# Design review: a minibinder against a Pseudomonas DUF2384 protein

The target was a DUF2384 domain-containing protein from Pseudomonas.

Target sequence: MLPIDVDVLRSEYGDRTPTNCLIPGEPGEHSCIVLYRHIRQGINLKDLWGMLSVYDASFRKQVMNCILGVPIPINQRRPSSKSPTRLNPQQSAVAYLYAEVFEQAIAVFGNRELAVKWLVRPCRYLEGCVPLEMVCNVLGYQAVQHYLAGIRYGVYQ

Starting binder: MLSPEERSSRFYALLQYMTKAADKFKDDPEASEKVKEYSKNKLKDFYGDDEEAIELILKLYFED

Structure prediction before any mutation:
């Protein structure tokens, strides 16, 4: 008998999923245009903390380096008087890709700890690439998601 | 005057510094606090007076 995805996500994140930490709503309710609007506005840094605070410090820092270091960091001071603590649109897109990958990896491997172990090590089936490092590029993200989807849906065959 | 490339390079170096320093001094509370204070001051170069953003970034790098 295989683990149930809903129970795994609930035990790791309470009643929310990684993507719901960043953009509230029911899973699958958001169209691409709605997600684009949220990403363009920028993900709140508090919500990013909410998604990442459940991970150990080493993993959090690796993810943060990928999110904050892509794309080129700000080259001017941001207006502070009305400025929310938000990622820019490019950083927000990458953060959302990580959230989706976390959901799938947790579902595939059964818990957060096993998902992290897979994410940080070279993967033979991804030509020796480290999955966590691939996610900050949209093509790398697609390769990771296709691999995880193959495991997830193939398990019931 | 810093070019955009030099500013981006300095920001990335700060992220790498915080990563290494947080790991190196995790078992030394006094050293860890000094590293956090240094990091806080350097983050001001990029976030100005946005203290909430700076504190959240420090939490992400230095909390266990």

All structures were modelled, so every effect on binding is a prediction rather than a measurement.

## 1. Asp64Gln

With Asp64Gln applied, predicted binding was enhanced. The starting binder had no reliable pose, whereas this mutant settled with its terminal Gln64 just brushing target Ala57 and Arg60. Such slight contact did not explain the gain. The mutant became the template, the best design so far and the base for further swaps.

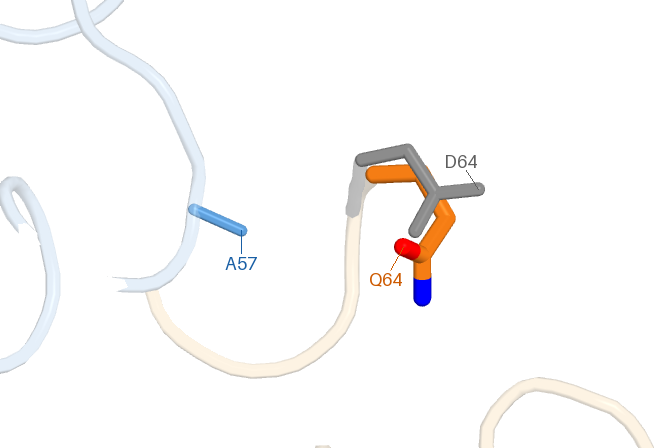
Asp64Gln near target Ala57, with the old side chain gray, the new one orange and the target's residues blue. Only one of the repeated predictions is pictured each time, with dashes for its possible hydrogen bonds; the text follows the consensus of the predictions, so the two can differ.

## 2. Ser8Glu

The Ser8Glu mutant was predicted to bind about as well as the template. In helix 1, Ser8 had no steady partner, while Glu8 lay against target Pro71 and formed a salt bridge with target Arg77. Binder Pro4 lost target Ile74, possibly offsetting those gains. The swap was not kept.

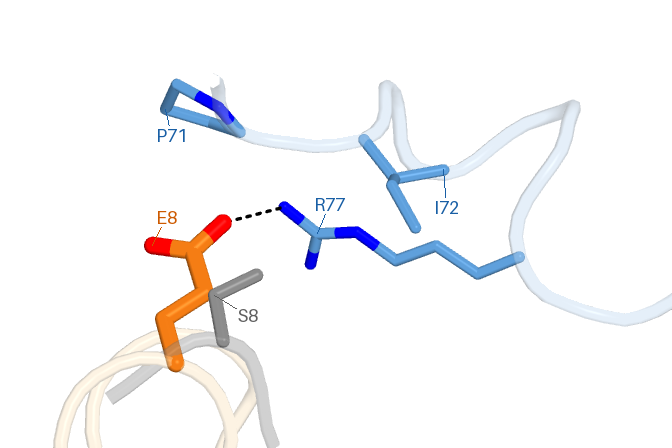
Ser8Glu with target Pro71, Ile72 and Arg77.

## 3. Tyr47Glu and Lys59Ser

Checked in silico, Tyr47Glu with Lys59Ser looked like a major downgrade. Tyr47 in helix 2 had grazed target Leu68, and Lys59 in helix 3 had rested on target Trp49. The mutant could not be placed reliably, perhaps because smaller polar side chains suited those hydrophobic partners poorly.

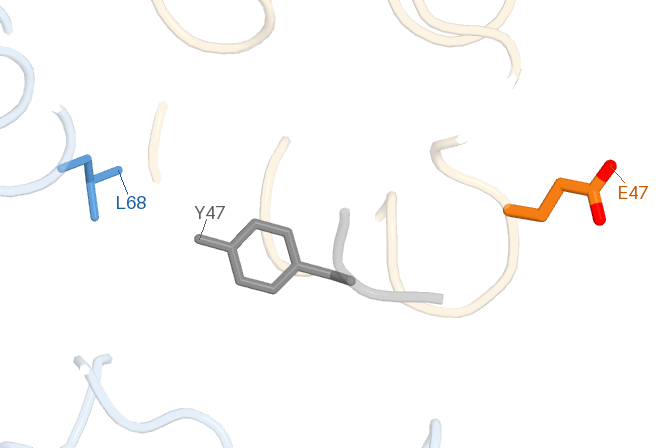
Tyr47Glu beside target Leu68, with the mutant laid onto the template's pose.

## 4. Leu15Met

Leu15Met yielded a binder expected to grip the target less firmly than the template. Leu15 in helix 1 had packed against target Asn65 and Leu68, and with methionine the pose became uncertain. Branched leucine may have fitted there better than a longer, more flexible chain.

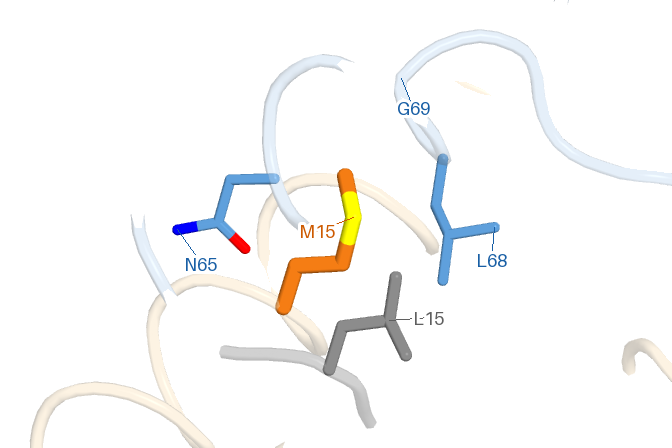
Leu15Met with target Asn65, Leu68 and Gly69.

## 5. Asp49Phe and Glu52Lys

Asp49Phe with Glu52Lys was predicted to leave the binder holding far less tightly. Loop residue Asp49 had made no lasting contact, while Glu52 in helix 3 had leaned on target Thr85. No dependable pose remained. An exposed aromatic ring or the charge reversal could have been responsible.

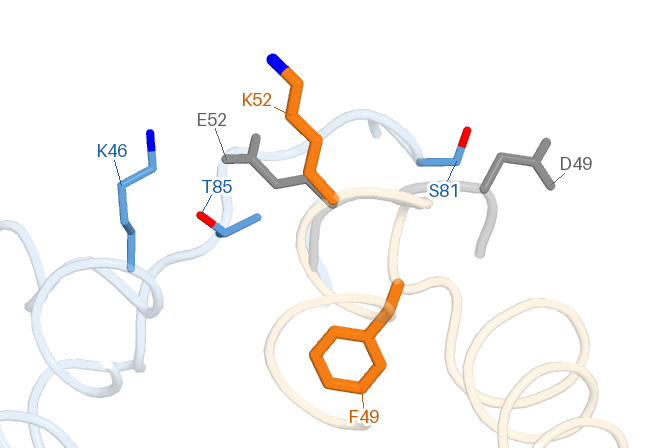
Asp49Phe and Glu52Lys laid onto the template's pose, with target Lys46, Ser81 and Thr85.

## 6. Leu56Val

With Leu56Val applied, modelled binding was maintained. Leu56 in helix 3 had contacted target Leu45 and Lys46, and the shorter valine reached only Leu45. A smaller hydrophobic side chain apparently sufficed, but the template kept leucine.

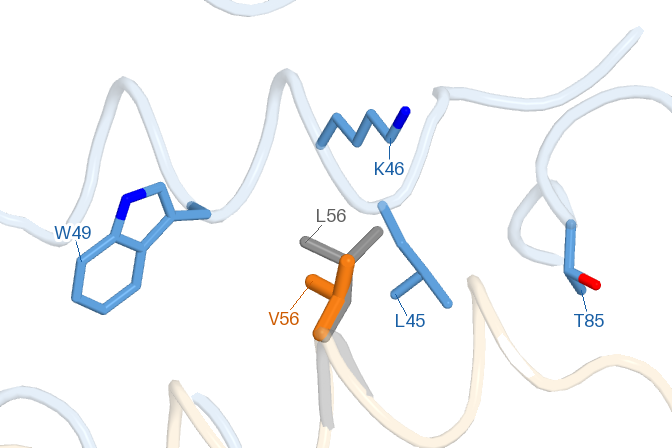
Leu56Val with target Leu45, Lys46, Trp49 and Thr85.

## 7. Tyr61Trp

The Tyr61Trp mutant was computed to bind far worse. Tyr61 in helix 3 had nestled against target Lys61, Met64 and Asn65, hydrogen-bonding to the last. Tryptophan left the binder without a convincing pose, plausibly because it was too bulky and lacked tyrosine's hydroxyl.

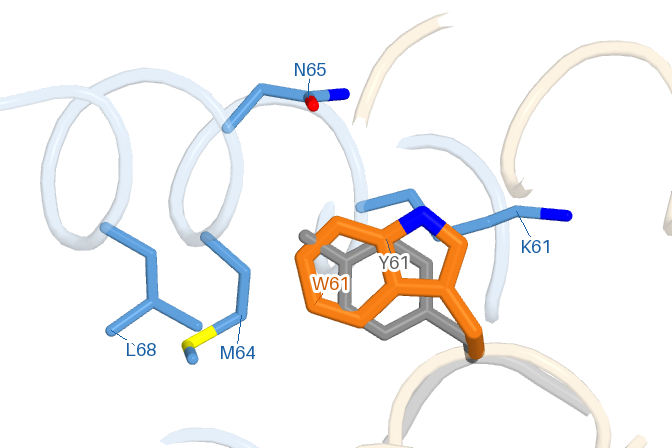
Binder Tyr61Trp with target Lys61, Met64, Asn65 and Leu68.

## 8. Lys59Leu

In silico, Lys59Leu looked like an upgrade. Lysine had packed only against target Trp49, whereas leucine also reached target Ile4 and Val6, a hydrophobic patch that likely preferred an uncharged partner. Binder Leu56 gained target Ile4 and Trp49, binder Glu63 traded target Trp49 for Val6, and binder Leu60 stopped packing against target Arg60. This mutant became the template.

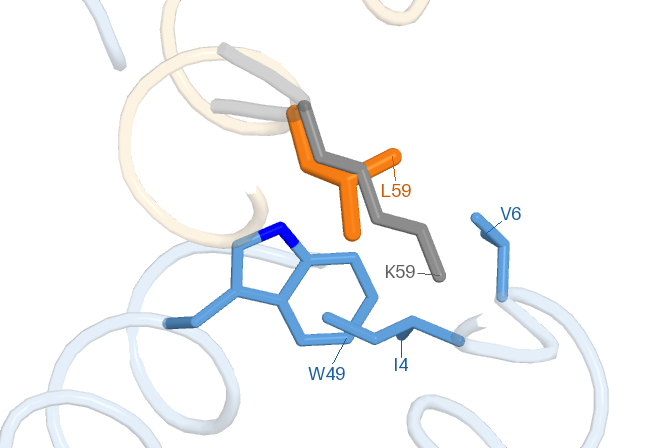
Lys59Leu with target Ile4, Val6 and Trp49.

## 9. Ser8Gln and Leu60Met

Ser8Gln with Leu60Met yielded a binder predicted to grip more firmly, and both swaps were carried forward. Ser8 had skimmed target Pro71 and Ile72, while Gln8 sat against Pro71. In helix 3, Met60 kept leucine's contacts with target Trp49 and Met64 and the backbone hydrogen bond to target Arg60, and exchanged target Leu52 for Leu45 and Leu48.

Elsewhere, binder Asp50 gained a hydrogen bond to the backbone of target Thr85, binder Asp23 lost its salt bridge to target Lys61, and binder Leu56 left target Trp49. Flexible methionine may have fitted the hydrophobic surface better, but neither swap was tested alone.

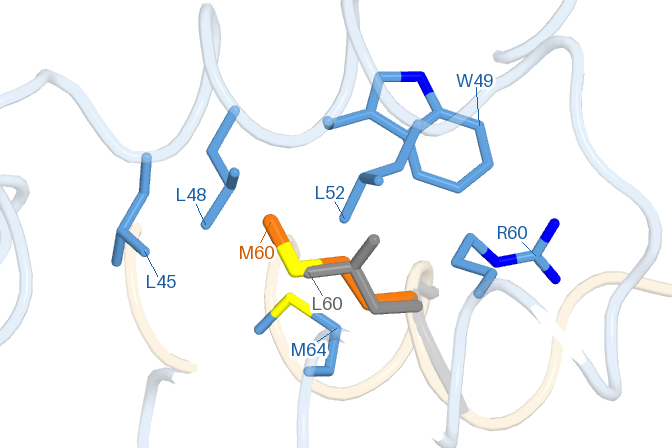
Leu60Met with target Leu45, Leu48, Trp49, Leu52, Arg60 and Met64.

## 10. Leu56Phe and Leu59Trp

Leu56Phe with Leu59Trp left the binder, by prediction, attached much less tightly. Leu56 had covered target Ile4, Leu45 and Lys46, and binder Leu59 had covered target Val6 and Trp49. The mutant found no settled pose, suggesting that two large rings a helical turn apart overcrowded the patch.

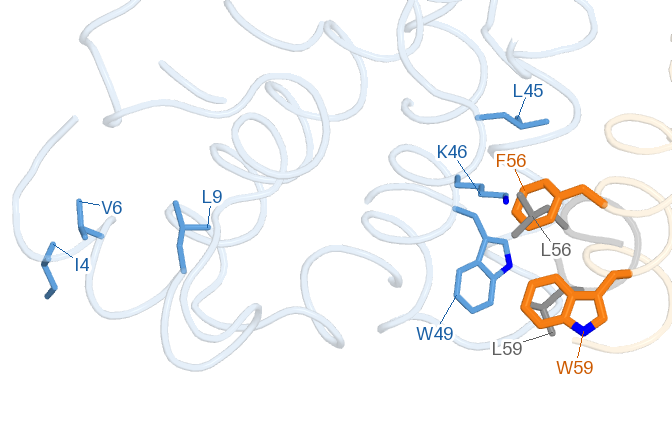
Leu56Phe and Leu59Trp with target Ile4, Val6, Leu9, Leu45, Lys46 and Trp49.

## 11. Leu56Asp

With Leu56Asp applied, predicted binding was sharply reduced. Aspartate lost target Ile4 and only grazed target Leu45, Lys46 and Thr85, probably because a short, charged side chain could not replace hydrophobic packing. The pose shifted, separating binder Glu55 from target Met1 and binder Leu59 from target Val6. New contacts by binder Gln8, Tyr12 and Tyr61 did not compensate.

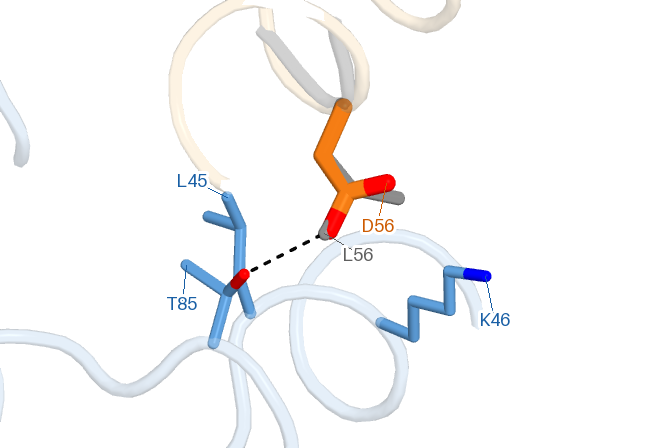
Leu56Asp with target Leu45, Lys46 and Thr85, the template laid onto the mutant's pose.

## 12. Glu51Thr

The Glu51Thr mutant was expected to bind about as well and was not kept. Glu51 in helix 3 had rested on target Met1, while threonine had no stable partner. That contact seemed dispensable.

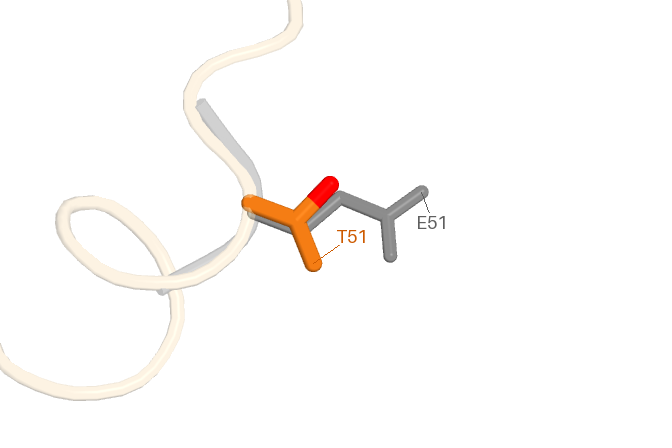
Glu51Thr with the template laid onto the mutant's pose and no target residue close enough to draw.

## 13. Glu5Tyr and Leu56Gln

Modelled together, Glu5Tyr and Leu56Gln looked like a severe downgrade. Position 5 in helix 1 lost target Ile74, and Gln56 held target Leu45 and Lys46 but lost Ile4. Binder Asp50 and Glu52 released target Thr85, although binder Ala53 gained a backbone hydrogen bond to it. Polarity at position 56 was a plausible cause, given Leu56Asp, but was not isolated here.

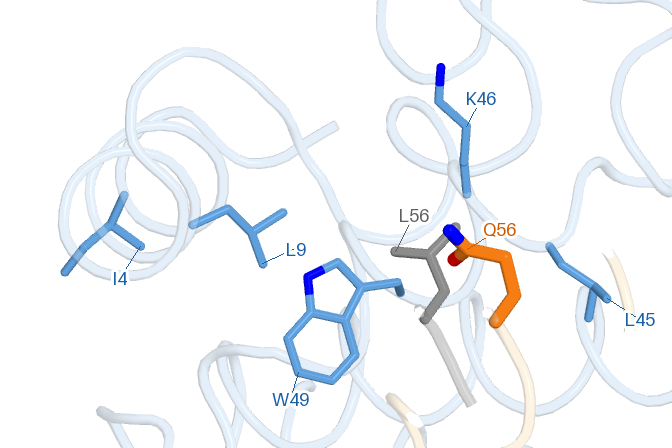
Leu56Gln with target Ile4, Leu9, Leu45, Lys46 and Trp49.

## 14. Phe11Leu and Tyr61Phe

Phe11Leu with Tyr61Phe yielded a far weaker predicted grip than the template's. In helix 1, Leu11 scarcely reached target Leu68, where phenylalanine had packed. Binder Phe61 retained target Lys61 and Met64 but lost both packing and the hydrogen bond with target Asn65. The missing hydroxyl, the smaller side chain at position 11, or both could have mattered.

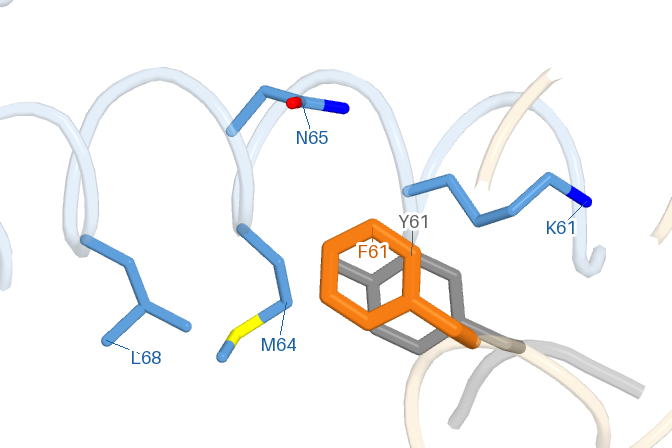
Binder Tyr61Phe with target Lys61, Met64, Asn65 and Leu68.

## 15. Ala22Tyr and Asp50Ile

Ala22Tyr with Asp50Ile was computed to leave binding much looser. Ala22 in helix 1 had lightly touched target Lys61, while loop residue Asp50 had met target Pro84 and hydrogen-bonded to the backbone of target Thr85. The mutant's pose was unresolved. Isoleucine's side chain could not form that bond, and tyrosine may have been too large.

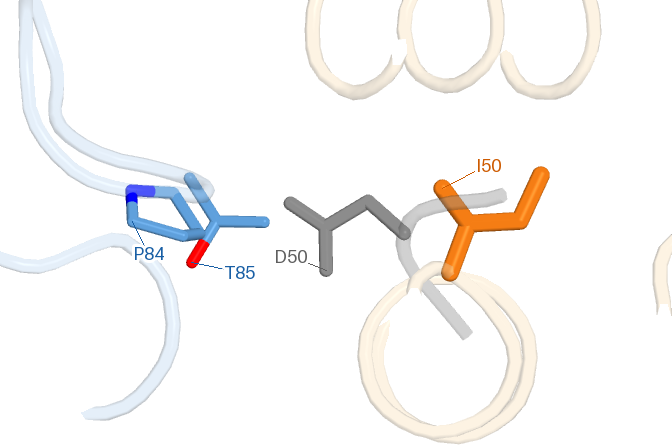
Asp50Ile with target Pro84 and Thr85.

## 16. Glu5Lys

With Glu5Lys applied, predicted binding held steady, and the template stayed unchanged. Lys5 gave up glutamate's contact with target Ile74, while binder Asp23 regained its salt bridge to target Lys61. Position 5 appeared to tolerate either charge.

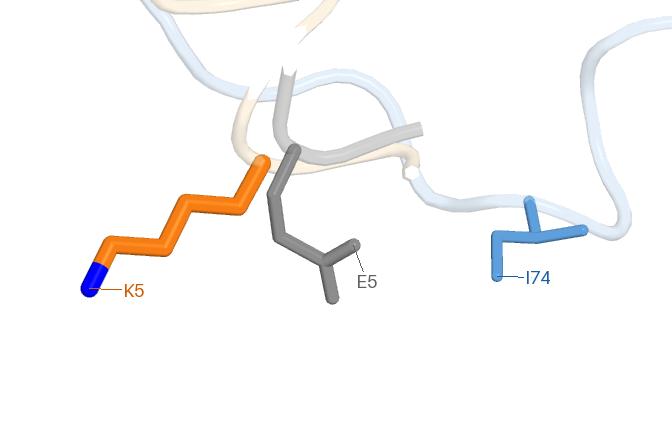
Glu5Lys with target Ile74.

## 17. Leu15Asn and Glu52Asn

The mutant combining Leu15Asn and Glu52Asn was predicted to bind far worse. Leu15 had lain against target Leu68, and binder Glu52 against target Thr85. No trustworthy pose emerged. As with Leu15Met, losing leucine's fit was a likely factor, though the second swap may have contributed.

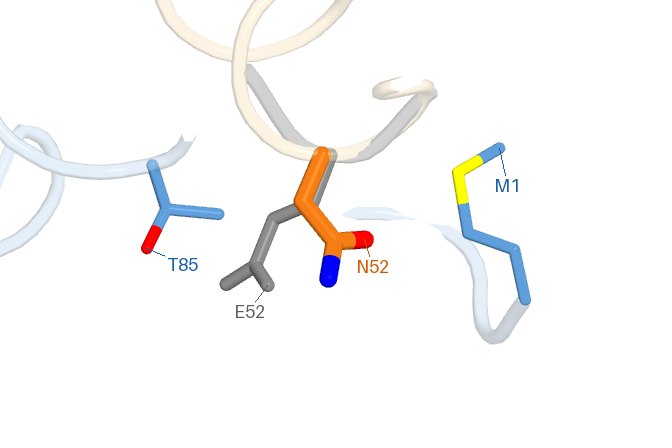
Glu52Asn laid onto the template's pose, with target Met1 and Thr85.

## 18. Tyr12Val and Glu55Lys

Checked in silico, Tyr12Val with Glu55Lys looked like an upgrade, and both were kept. Val12 in helix 1 only brushed target Gly69, as tyrosine had, and Lys55 in helix 3 lost glutamate's contact with target Met1. Neither site explained the gain, which may have been indirect: binder Gln8 gained a hydrogen bond to the backbone of target Gly69, and binder Asp23 a salt bridge to target Lys61. Meanwhile, target Thr85 lost its backbone bond with binder Asp50 and its packing with binder Glu52, and binder Leu56 left target Ile4.

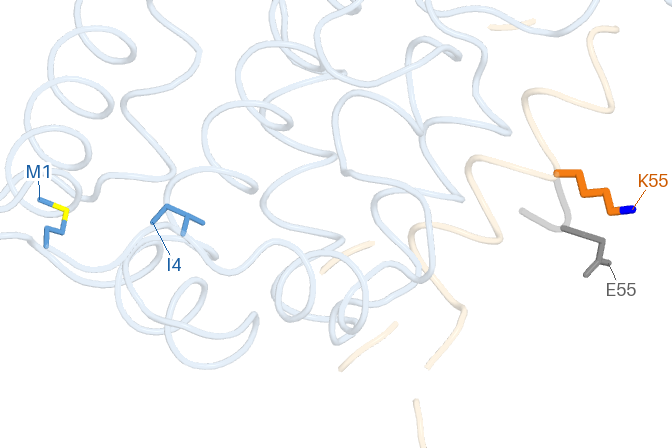
Glu55Lys with target Met1 and Ile4.

## The final design and what the target favored

Mutant 18 was the best overall, with a confidently modelled interface and far better predicted binding than the start. It carried Ser8Gln, Tyr12Val, Glu55Lys, Lys59Leu, Leu60Met and Asp64Gln.

Final binder: MLSPEERQSRFVALLQYMTKAADKFKDDPEASEKVKEYSKNKLKDFYGDDEEAIKLILLMYFEQ

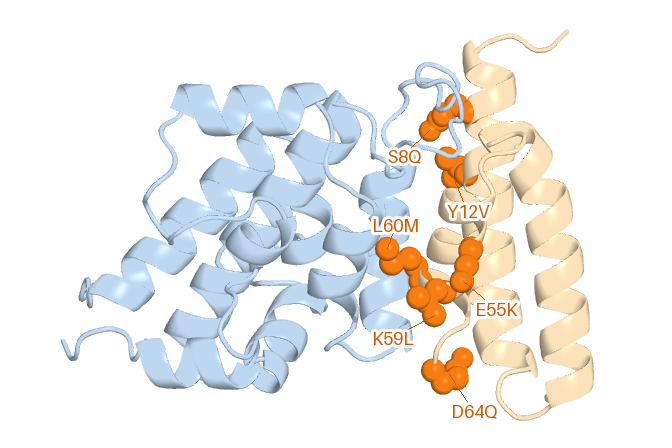
The final complex, with the target pale blue, the binder pale orange and side chains that differ from the start as orange spheres.

The predictions favored medium-sized hydrophobic side chains along binder helix 3: leucine or valine at 56 against target Leu45, leucine at 59 against target Trp49, and methionine at 60 among target Leu48, Trp49 and Met64. Binder position 61 did best with tyrosine, which offered both a ring and hydrogen bonding to target Asn65. Binder Phe11, Leu15 and the unvaried Ile57 covered target Leu68.

Polar contacts surrounded this core. Binder Gln8 hydrogen-bonded to the backbone of target Gly69 and Val70, while binder Thr19, Asp23 and Asp50 paired with target Asn65, Lys61 and Thr85, respectively.

The predictions argued most directly against aspartate at binder position 56, tryptophan at 61 and methionine at 15. On the weaker evidence of paired swaps, they also discouraged large rings at 56 and 59 together, polar amides at 15 or 56, a smaller side chain at 11, and removing the hydrogen-bonding groups at 50 or 61.